# Side-chain swaps in a minibinder against an archaeal PIN domain

The target was a PIN domain-containing protein from a Candidatus Woesearchaeota archaeon, possibly one domain of a longer chain.

Target sequence: MVVFLDTYAIVEIDTNNQRYRKYVLDSIDVATTIFNLSEVYFVYLKKFGEKEADEIYEIVKVMVVPTDDDIIKEAMKFKLTHQKKRLSMADCIGYITALKLKAKFVTGDYASKELENVEFVR

The site was mostly helical. It included the target's Asp14 and Asn16, a stretch from Val24 to Val30 that ran from helix through loop to strand, and a helix bearing Glu52, Glu55, Ile56, Glu58, Ile59, Val62 and Met63. The binder had 66 residues and faced the site with two helices.

Starting binder: NDDDDDDEEIKKELKEKLKEAKKELKEVKKELKEVPSDDVEGRQKLLKKGLRILATMREAQKILAQ

Predicted structure:
């Protein structure tokens, strides 16, 4: 079983949120994109500094899956169609990537909650 | 000053735990460099071990900052 972790989910795992504990078990494979990794790095760089940002980056990059041209193009069309939701570029690319992987999109962001294929955890 | 001594001992133990976790994280990063890129199961196992270690480190750091 594979799930897609967005930036929110990755941060919650790192802060030891009990509701996210199952995603670090060996029974569940996890994936994200380089765009979500970039957001995680920025969040940690701003909040804690370069040392802490580097630490989480080196681990999270292991779960990064490739983003091909079709995913990017589809994600930007999806972003345009859902413009009122104000989803970031990373949210849209991650969401389409999750669909391509047949993985649930795991998030605690209310902006994504009502989308199909979302596993909302908060 | 018994309360102060207990606080000092707790902080010392948390700093030791944090030092141990950082050492374990370095080992996980070293192991990840050696696992073949096509060994999905092995990479996932090490990844989740790394995530668990990071969560432990953040818990200790949060308590020490209080």
């Amino acid at each position: 079983m594979v799930v897609f972790l967005d930036t929110y989910a990755i941060v919650e795992i790192d802060t030891n949120n009990q509701r996210y504990r199952k995603y670090v078990l060996d029974s569940i494979d996890v994936a994200t994109t380089i765009f979500n990794l970039s957001e995680v790095y920025f969040v940690y760089l701003k909040k804690f500094g370069e040392k802490e940002a580097d630490e989480i980056y080196e681990i999270v990059k292991v779960m990064v899956v490739p983003t091909d041209d079709d995913i990017i193009k589809e994600a930007m069309k999806f972003k345009l169609t859902h413009q009122k939701k104000r989803l970031s570029m990373a949210d849209c690319i991650g969401y389409i990537t999750a669909l391509k992987l047949k993985a649930k999109f795991v998030t605690g962001d209310y902006a994504s909650k009502e989308l199909e294929n979302v596993e909302f955890v908060r | 000053n018994d309360d102060d001594d207990d606080d000092e001992e707790i902080k010392k133990e948390l700093k030791e735990k944090l030092k141990e976790a950082k050492k374990e994280l370095k080992e996980v990063k070293k192991e990840l460099k050696e696992v073949p890129s096509d060994d999905v199961e092995g990479r996932q196992k090490l990844l989740k071990k790394g995530l668990r270690i990071l969560a432990t480190m953040r818990e200790a750091q949060k308590i020490l900052a209080q």

All structures and changes in binding described here were predicted, not measured. Each variant was compared with the baseline, the best design up to that point. Swaps always refer to binder residues.

## Variant 1: Leu47Trp, Lys48Tyr

Tryptophan in place of Leu47 and tyrosine in place of Lys48 sharply reduced predicted binding. No reliable complex emerged. On the binder's second helix, Leu47 had rested against the target's Val30, Ile59, Val62 and Met63. Lys48 had hydrogen-bonded to the backbone of target Leu25, Asp26 and Ile28 and paired with Asp29. The rings may have been too bulky, and tyrosine lacked lysine's charge.

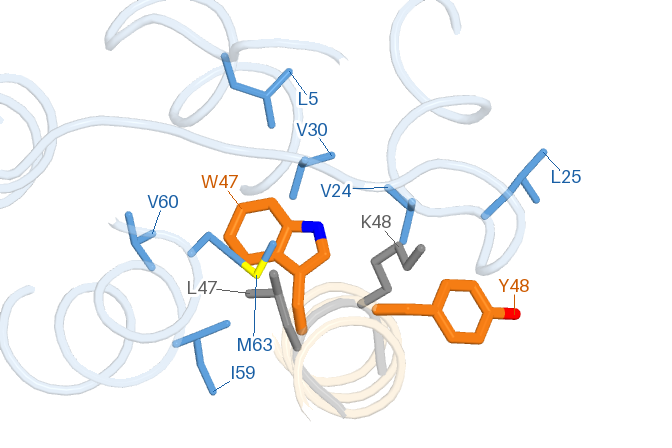
Trp47 and Tyr48 near target Val24, Leu25, Ile59 and Met63, with old side chains gray, new ones orange and target residues blue. In every panel, a dashed line is a polar contact in that particular model; the discussion ignores those that don't recur across predictions.

## Variant 2: Lys29His, Lys45Glu

With histidine in place of Lys29 and glutamate in place of Lys45, computed binding went down. His29, on the first helix, kept lysine's contact with target Glu58 and added Ile59. Position 45 lost its faint contact with target Asp26, and binder Lys48 lost its salt bridge to Asp29. Removing positive charge near an acidic surface may have been the cost.

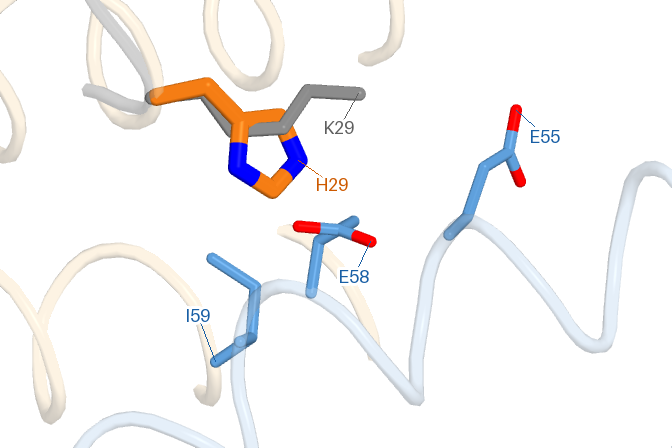
Histidine in place of Lys29, with target Glu55, Glu58 and Ile59.

## Variant 3: Lys48Glu, Arg52Gln, Leu54Gln

Glutamate in place of Lys48, with glutamine in place of both Arg52 and Leu54, was expected to hurt badly. The binder's placement became uncertain. Arg52 had bonded to the target's Val24 backbone and Asp26, while Leu54 had covered Ile56 and Ile59. Glu48 could not donate hydrogen bonds as lysine had, and nearby aspartates would probably repel it.

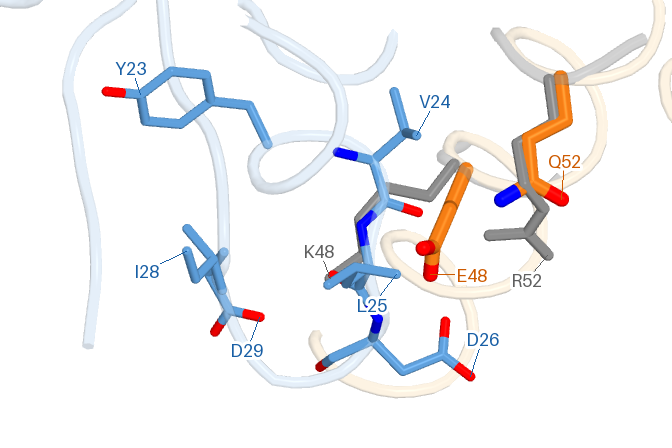
Glu48 and Gln52 laid onto the earlier pose, near target Val24, Asp26 and Asp29.

## Variant 4: Leu47Glu, Ala55Val, Met57Leu

Predicted binding fell steeply with glutamate in place of Leu47, valine in place of Ala55 and leucine in place of Met57. No dependable pose was found. Ala55 had sat against target Asn16, and Met57 had only grazed Glu55. Putting a charge into Leu47's hydrophobic surroundings was a plausible cause, though not an isolated one.

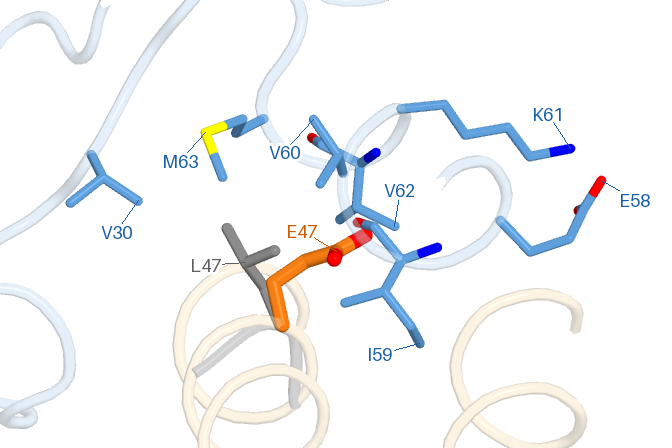
Glu47 laid onto the earlier pose, near target Val30, Ile59, Val62 and Met63.

## Variant 5: Lys29Tyr, Leu51Tyr

Tyrosine in place of both Lys29 and Leu51 was predicted to be very damaging. The complex could not be modelled with confidence. Lys29 had touched target Glu58, and Leu51 had nestled among Val24, Ile59 and Met63, where a long ring with a polar tip may not have fitted.

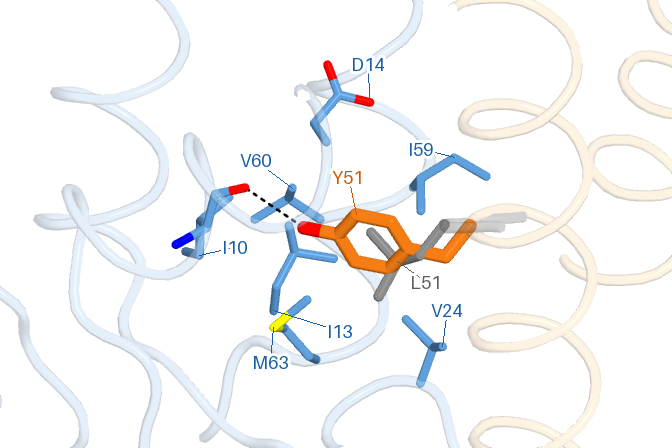
Tyrosine in place of Leu51, among target Val24, Ile59 and Met63.

## Variant 6: Leu54Arg, Gln61Lys

Arginine in place of Leu54 and lysine in place of Gln61 improved predicted binding, and this variant became the baseline. Arg54 kept leucine's packing against target Ile56 and Ile59 while forming salt bridges with Asp14, Glu52 and Glu55. Its hydrocarbon stem and charged tip suited this border between greasy and acidic surface. Binder Lys29 also paired with target Glu55. Position 61 made no lasting contact before or after, but its added charge could have contributed.

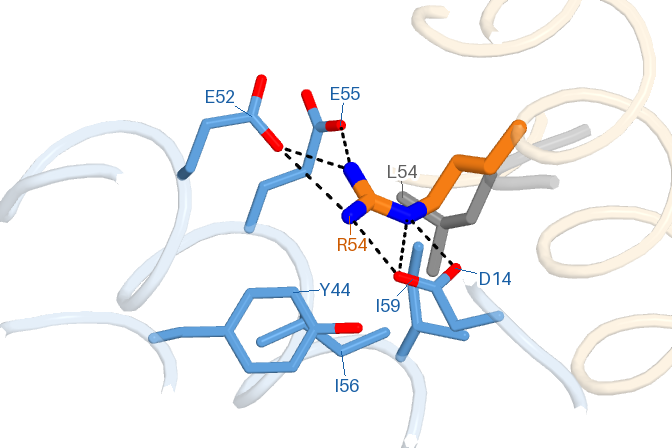
Arginine in place of Leu54, with target Asp14, Glu52, Glu55, Ile56 and Ile59.

## Variant 7: Leu47Ala, Arg54Leu, Glu59Trp

Computed binding dropped far with alanine in place of Leu47, leucine in place of Arg54 and tryptophan in place of Glu59. Ala47 kept target Met63 but no longer reached Ile59 or Val62. Leu54 retained the isoleucine packing without the salt bridges, and Trp59 lost glutamate's light touch on target Asn16. Binder Arg58 also let go of the target's Asp14 backbone. These losses may have compounded one another.

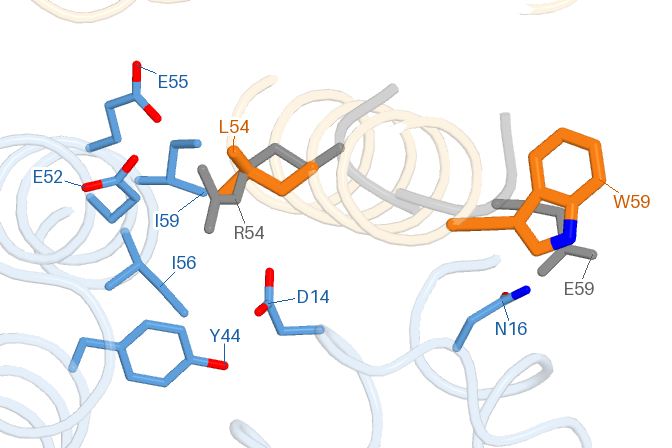
Leu54 and Trp59, with target Asp14, Asn16, Glu55 and Ile59.

## Variant 8: Glu24Gln, Leu47Ala, Arg54Leu

Glutamine in place of Glu24, alanine in place of Leu47 and leucine in place of Arg54 were predicted to weaken binding. Position 24 stayed clear of the target. Ala47 touched only target Val62, and the salt bridges of binder positions 54 and 29 disappeared. Thinner packing combined with lost charge pairing was a possible explanation.

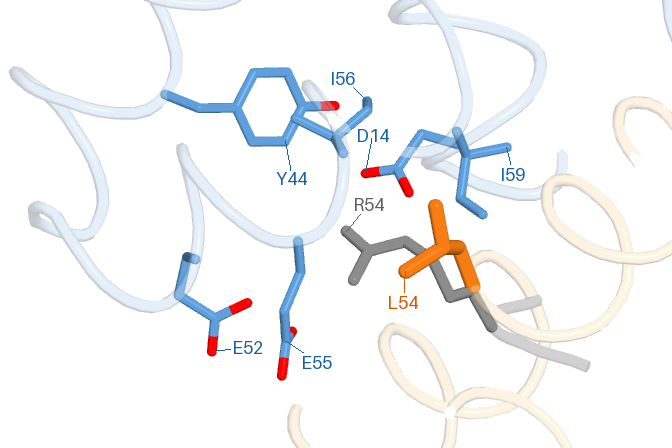
Leucine in place of Arg54, near target Glu52, Glu55, Ile56 and Ile59.

## Variant 9: Leu25Tyr, Gln44Leu, Leu51Glu

Tyrosine in place of Leu25, leucine in place of Gln44 and glutamate in place of Leu51 greatly reduced predicted binding. No convincing pose remained. Binder Leu25 had only brushed the target, but Gln44 had hydrogen-bonded to its Val30 backbone, which a leucine side chain could not do. Glu51 probably suited neither the target's hydrophobic Val24 and Ile59 nor its acidic Asp14.

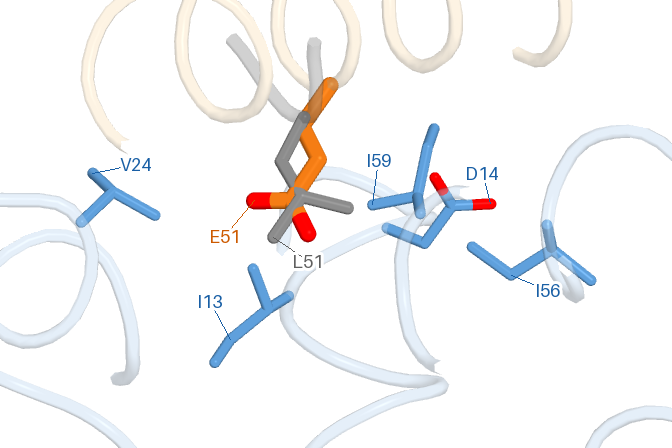
Glutamate in place of Leu51, near target Asp14, Val24 and Ile59.

## Variant 10: Gln44Ser, Lys48Ser, Glu59Gln

Serine in place of both Gln44 and Lys48, with glutamine in place of Glu59, was expected to hurt severely. The binder had no well-defined position. Glu59 had scarcely met the target, whereas Gln44 and Lys48 had gripped its backbone at Val30, Leu25 and Ile28. Serine was probably too short to make those hydrogen bonds.

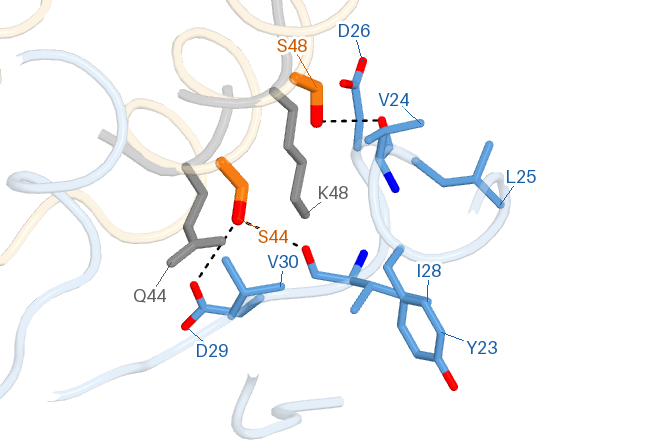
Ser44 and Ser48, near target Leu25, Ile28, Asp29 and Val30.

## Variant 11: Leu14Ala, Arg54Leu

Alanine in place of Leu14 and leucine in place of Arg54 left predicted binding essentially unchanged. Position 14 lay outside the interface. Leu54 gave up the salt bridges but still covered target Ile56 and Ile59, while binder Leu47 regained target Val30 and Lys48 bonded to the Asp26 backbone. Arg54 therefore seemed dispensable, and could not alone be credited for variant 6.

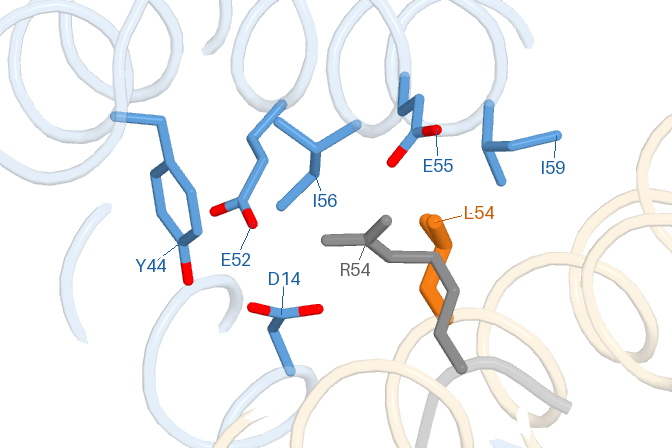
Leucine in place of Arg54, with target Asp14, Ile56 and Ile59.

## Variant 12: Lys17Ile, Arg54Leu, Lys61Gln

With isoleucine in place of Lys17, leucine in place of Arg54 and glutamine in place of Lys61, computed binding went down. Leu54 again traded salt bridges for packing alone, and neither other position held a target contact before or after. Direct contacts did little to explain the difference from variant 11, although losing more positive charge may have mattered.

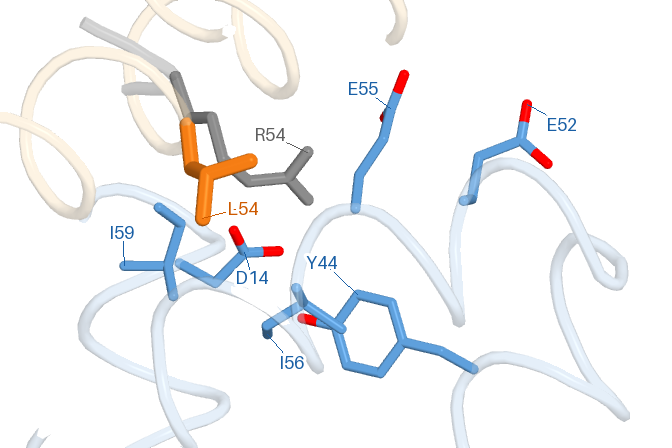
Leucine in place of Arg54, beside target Glu55, Ile56 and Ile59.

## Variant 13: Lys48Tyr, Leu51Tyr

Tyrosine in place of both Lys48 and Leu51 was predicted to weaken binding drastically. No trustworthy arrangement was found. Both original residues had leaned on target Val24, with Lys48 also bonding to the backbone beyond it. Rings on adjacent helical turns may have crowded this spot.

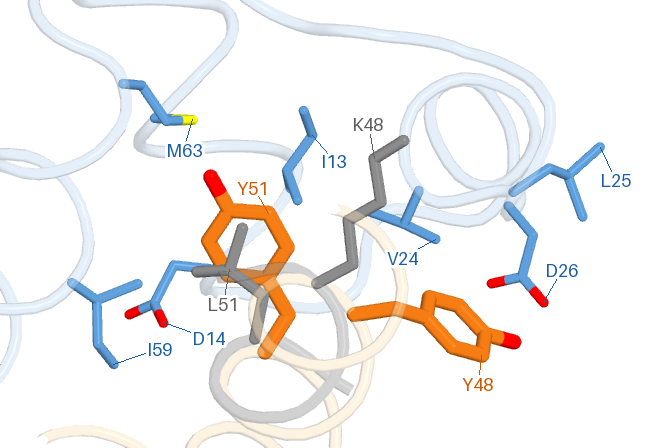
Tyr48 and Tyr51, near target Asp14, Val24, Leu25 and Ile59.

## Variant 14: Lys22Glu, Lys29Leu, Met57Arg

Glutamate in place of Lys22, leucine in place of Lys29 and arginine in place of Met57 were predicted to be advantageous, and all were carried into the new baseline. Leu29 gave up lysine's salt bridge to target Glu55 but packed against both Glu55 and Ile59. Arg57 paired with target Glu52 and Glu55, where methionine had made no stable contact. Glu22, previously a lysine away from the target, sat near the like charge of Glu55. The added packing and pairing presumably outweighed that repulsion.

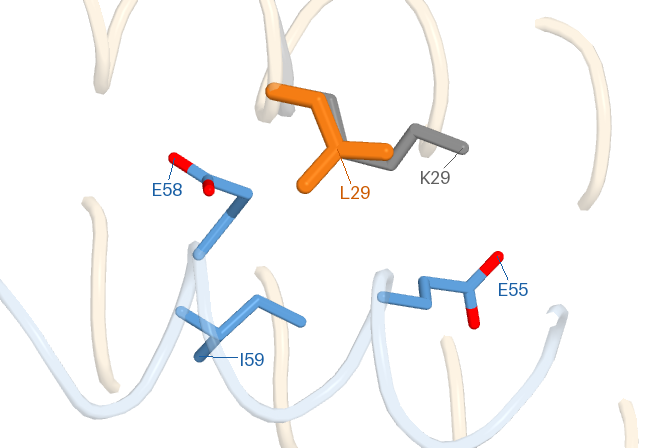
Leucine in place of Lys29, with target Glu55, Glu58 and Ile59.

## Variant 15: Leu47Glu, Arg54Lys, Arg57Leu

Predicted binding was heavily reduced by glutamate in place of Leu47, lysine in place of Arg54 and leucine in place of Arg57. Glu47 lost target Ile59 and brought a charge against Val62 and Met63, despite a hydrogen bond to the Met63 backbone. Lys54 kept a salt bridge only to target Glu55, and Leu57 lost contact altogether. Both a misplaced carboxylate and weaker charge pairing could have contributed.

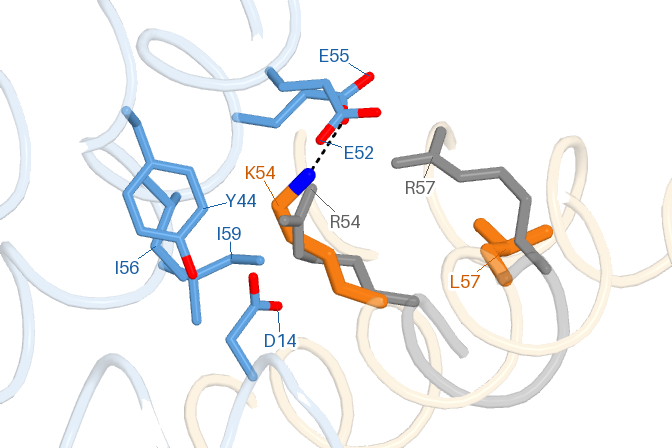
Lys54 and Leu57, near target Asp14, Glu52 and Glu55.

## Variant 16: Leu47Ala, Arg54Leu

Alanine in place of Leu47 and leucine in place of Arg54 were predicted to be tolerated, with binding about level. Ala47 touched only target Met63, and Leu54 kept just the isoleucine packing. Binder Lys48, however, gained bonds to target Asp29 and the Asp26 backbone. The same pair had featured in the setbacks of variants 7 and 8, so the newer baseline may have cushioned it, or the accompanying swaps had mattered there.

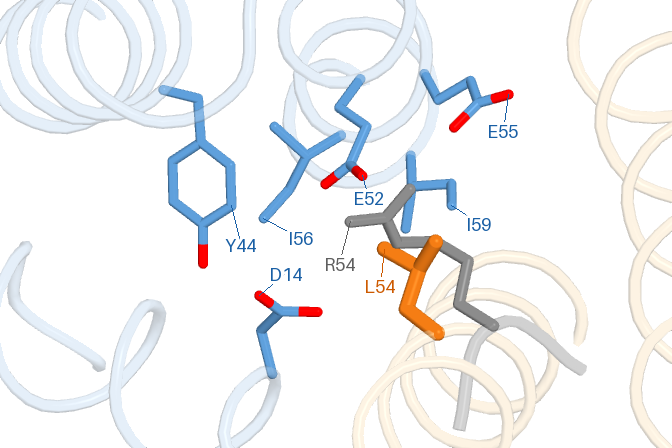
Leucine in place of Arg54, with target Glu52, Ile56 and Ile59.

## Variant 17: Glu16Lys, Arg54Leu, Glu59Trp

Computed binding held roughly steady with lysine in place of Glu16, leucine in place of Arg54 and tryptophan in place of Glu59. Position 16 remained off the interface, and Trp59 merely skimmed target Asn16. New salt bridges, from binder Glu22 to target Lys51 and binder Lys48 to target Asp29, may have offset those lost at position 54. The baseline was retained.

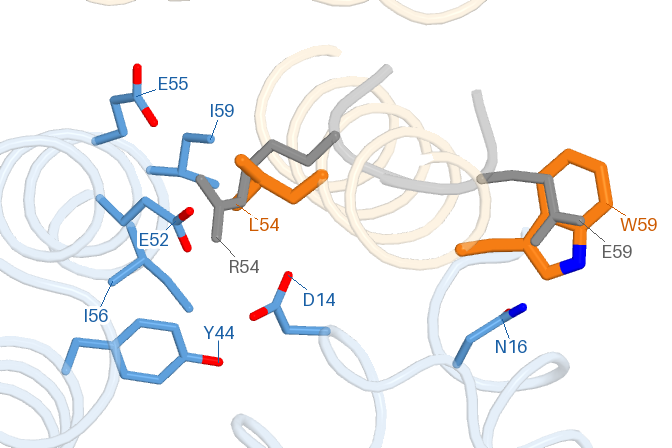
Leu54 and Trp59, near target Asn16, Glu55, Ile56 and Ile59.

## The final design

Variant 14 was the best overall, with a confidently modelled interface and better predicted binding than the start. It carried Glu22, Leu29, Arg54, Arg57 and Lys61.

Final binder: NDDDDDDEEIKKELKEKLKEAEKELKEVLKELKEVPSDDVEGRQKLLKKGLRIRATRREAKKILAQ

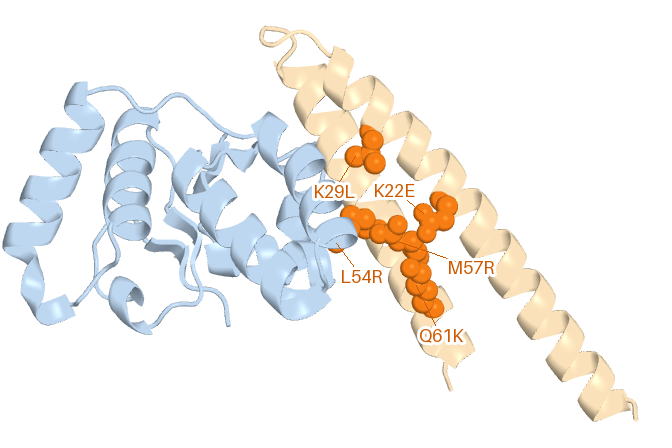
The final complex, with the target pale blue, the binder pale orange and side chains that differ from the start as orange spheres.

## What this target wants

No swap was tested alone, so these preferences were inferred from combinations.

The predictions favored aliphatic side chains over the target's Val24, Ile59, Val62 and Met63, supplied by binder leucines 29, 32, 47 and 51. Every variant replacing Leu51 fared far worse. Position 47 accepted alanine in one setting, but glutamate and tryptophan appeared only in large setbacks.

Along the target's Val24 to Val30 stretch, they favored long hydrogen-bond donors that reached the backbone: binder Gln44, Lys48 and Arg52. Every variant replacing Lys48 lost a reliable pose.

Near the target's Asp14, Glu52 and Glu55, they favored positive charge, supplied by binder Arg54, Arg57 and Arg58. Leucine could also serve at position 54, where it preserved the packing on target Ile56 and Ile59.

The changes to avoid, by these predictions, were aromatic rings or acids at binder positions 47, 48 and 51, and side chains at 44 and 48 unable to bond to the target's backbone.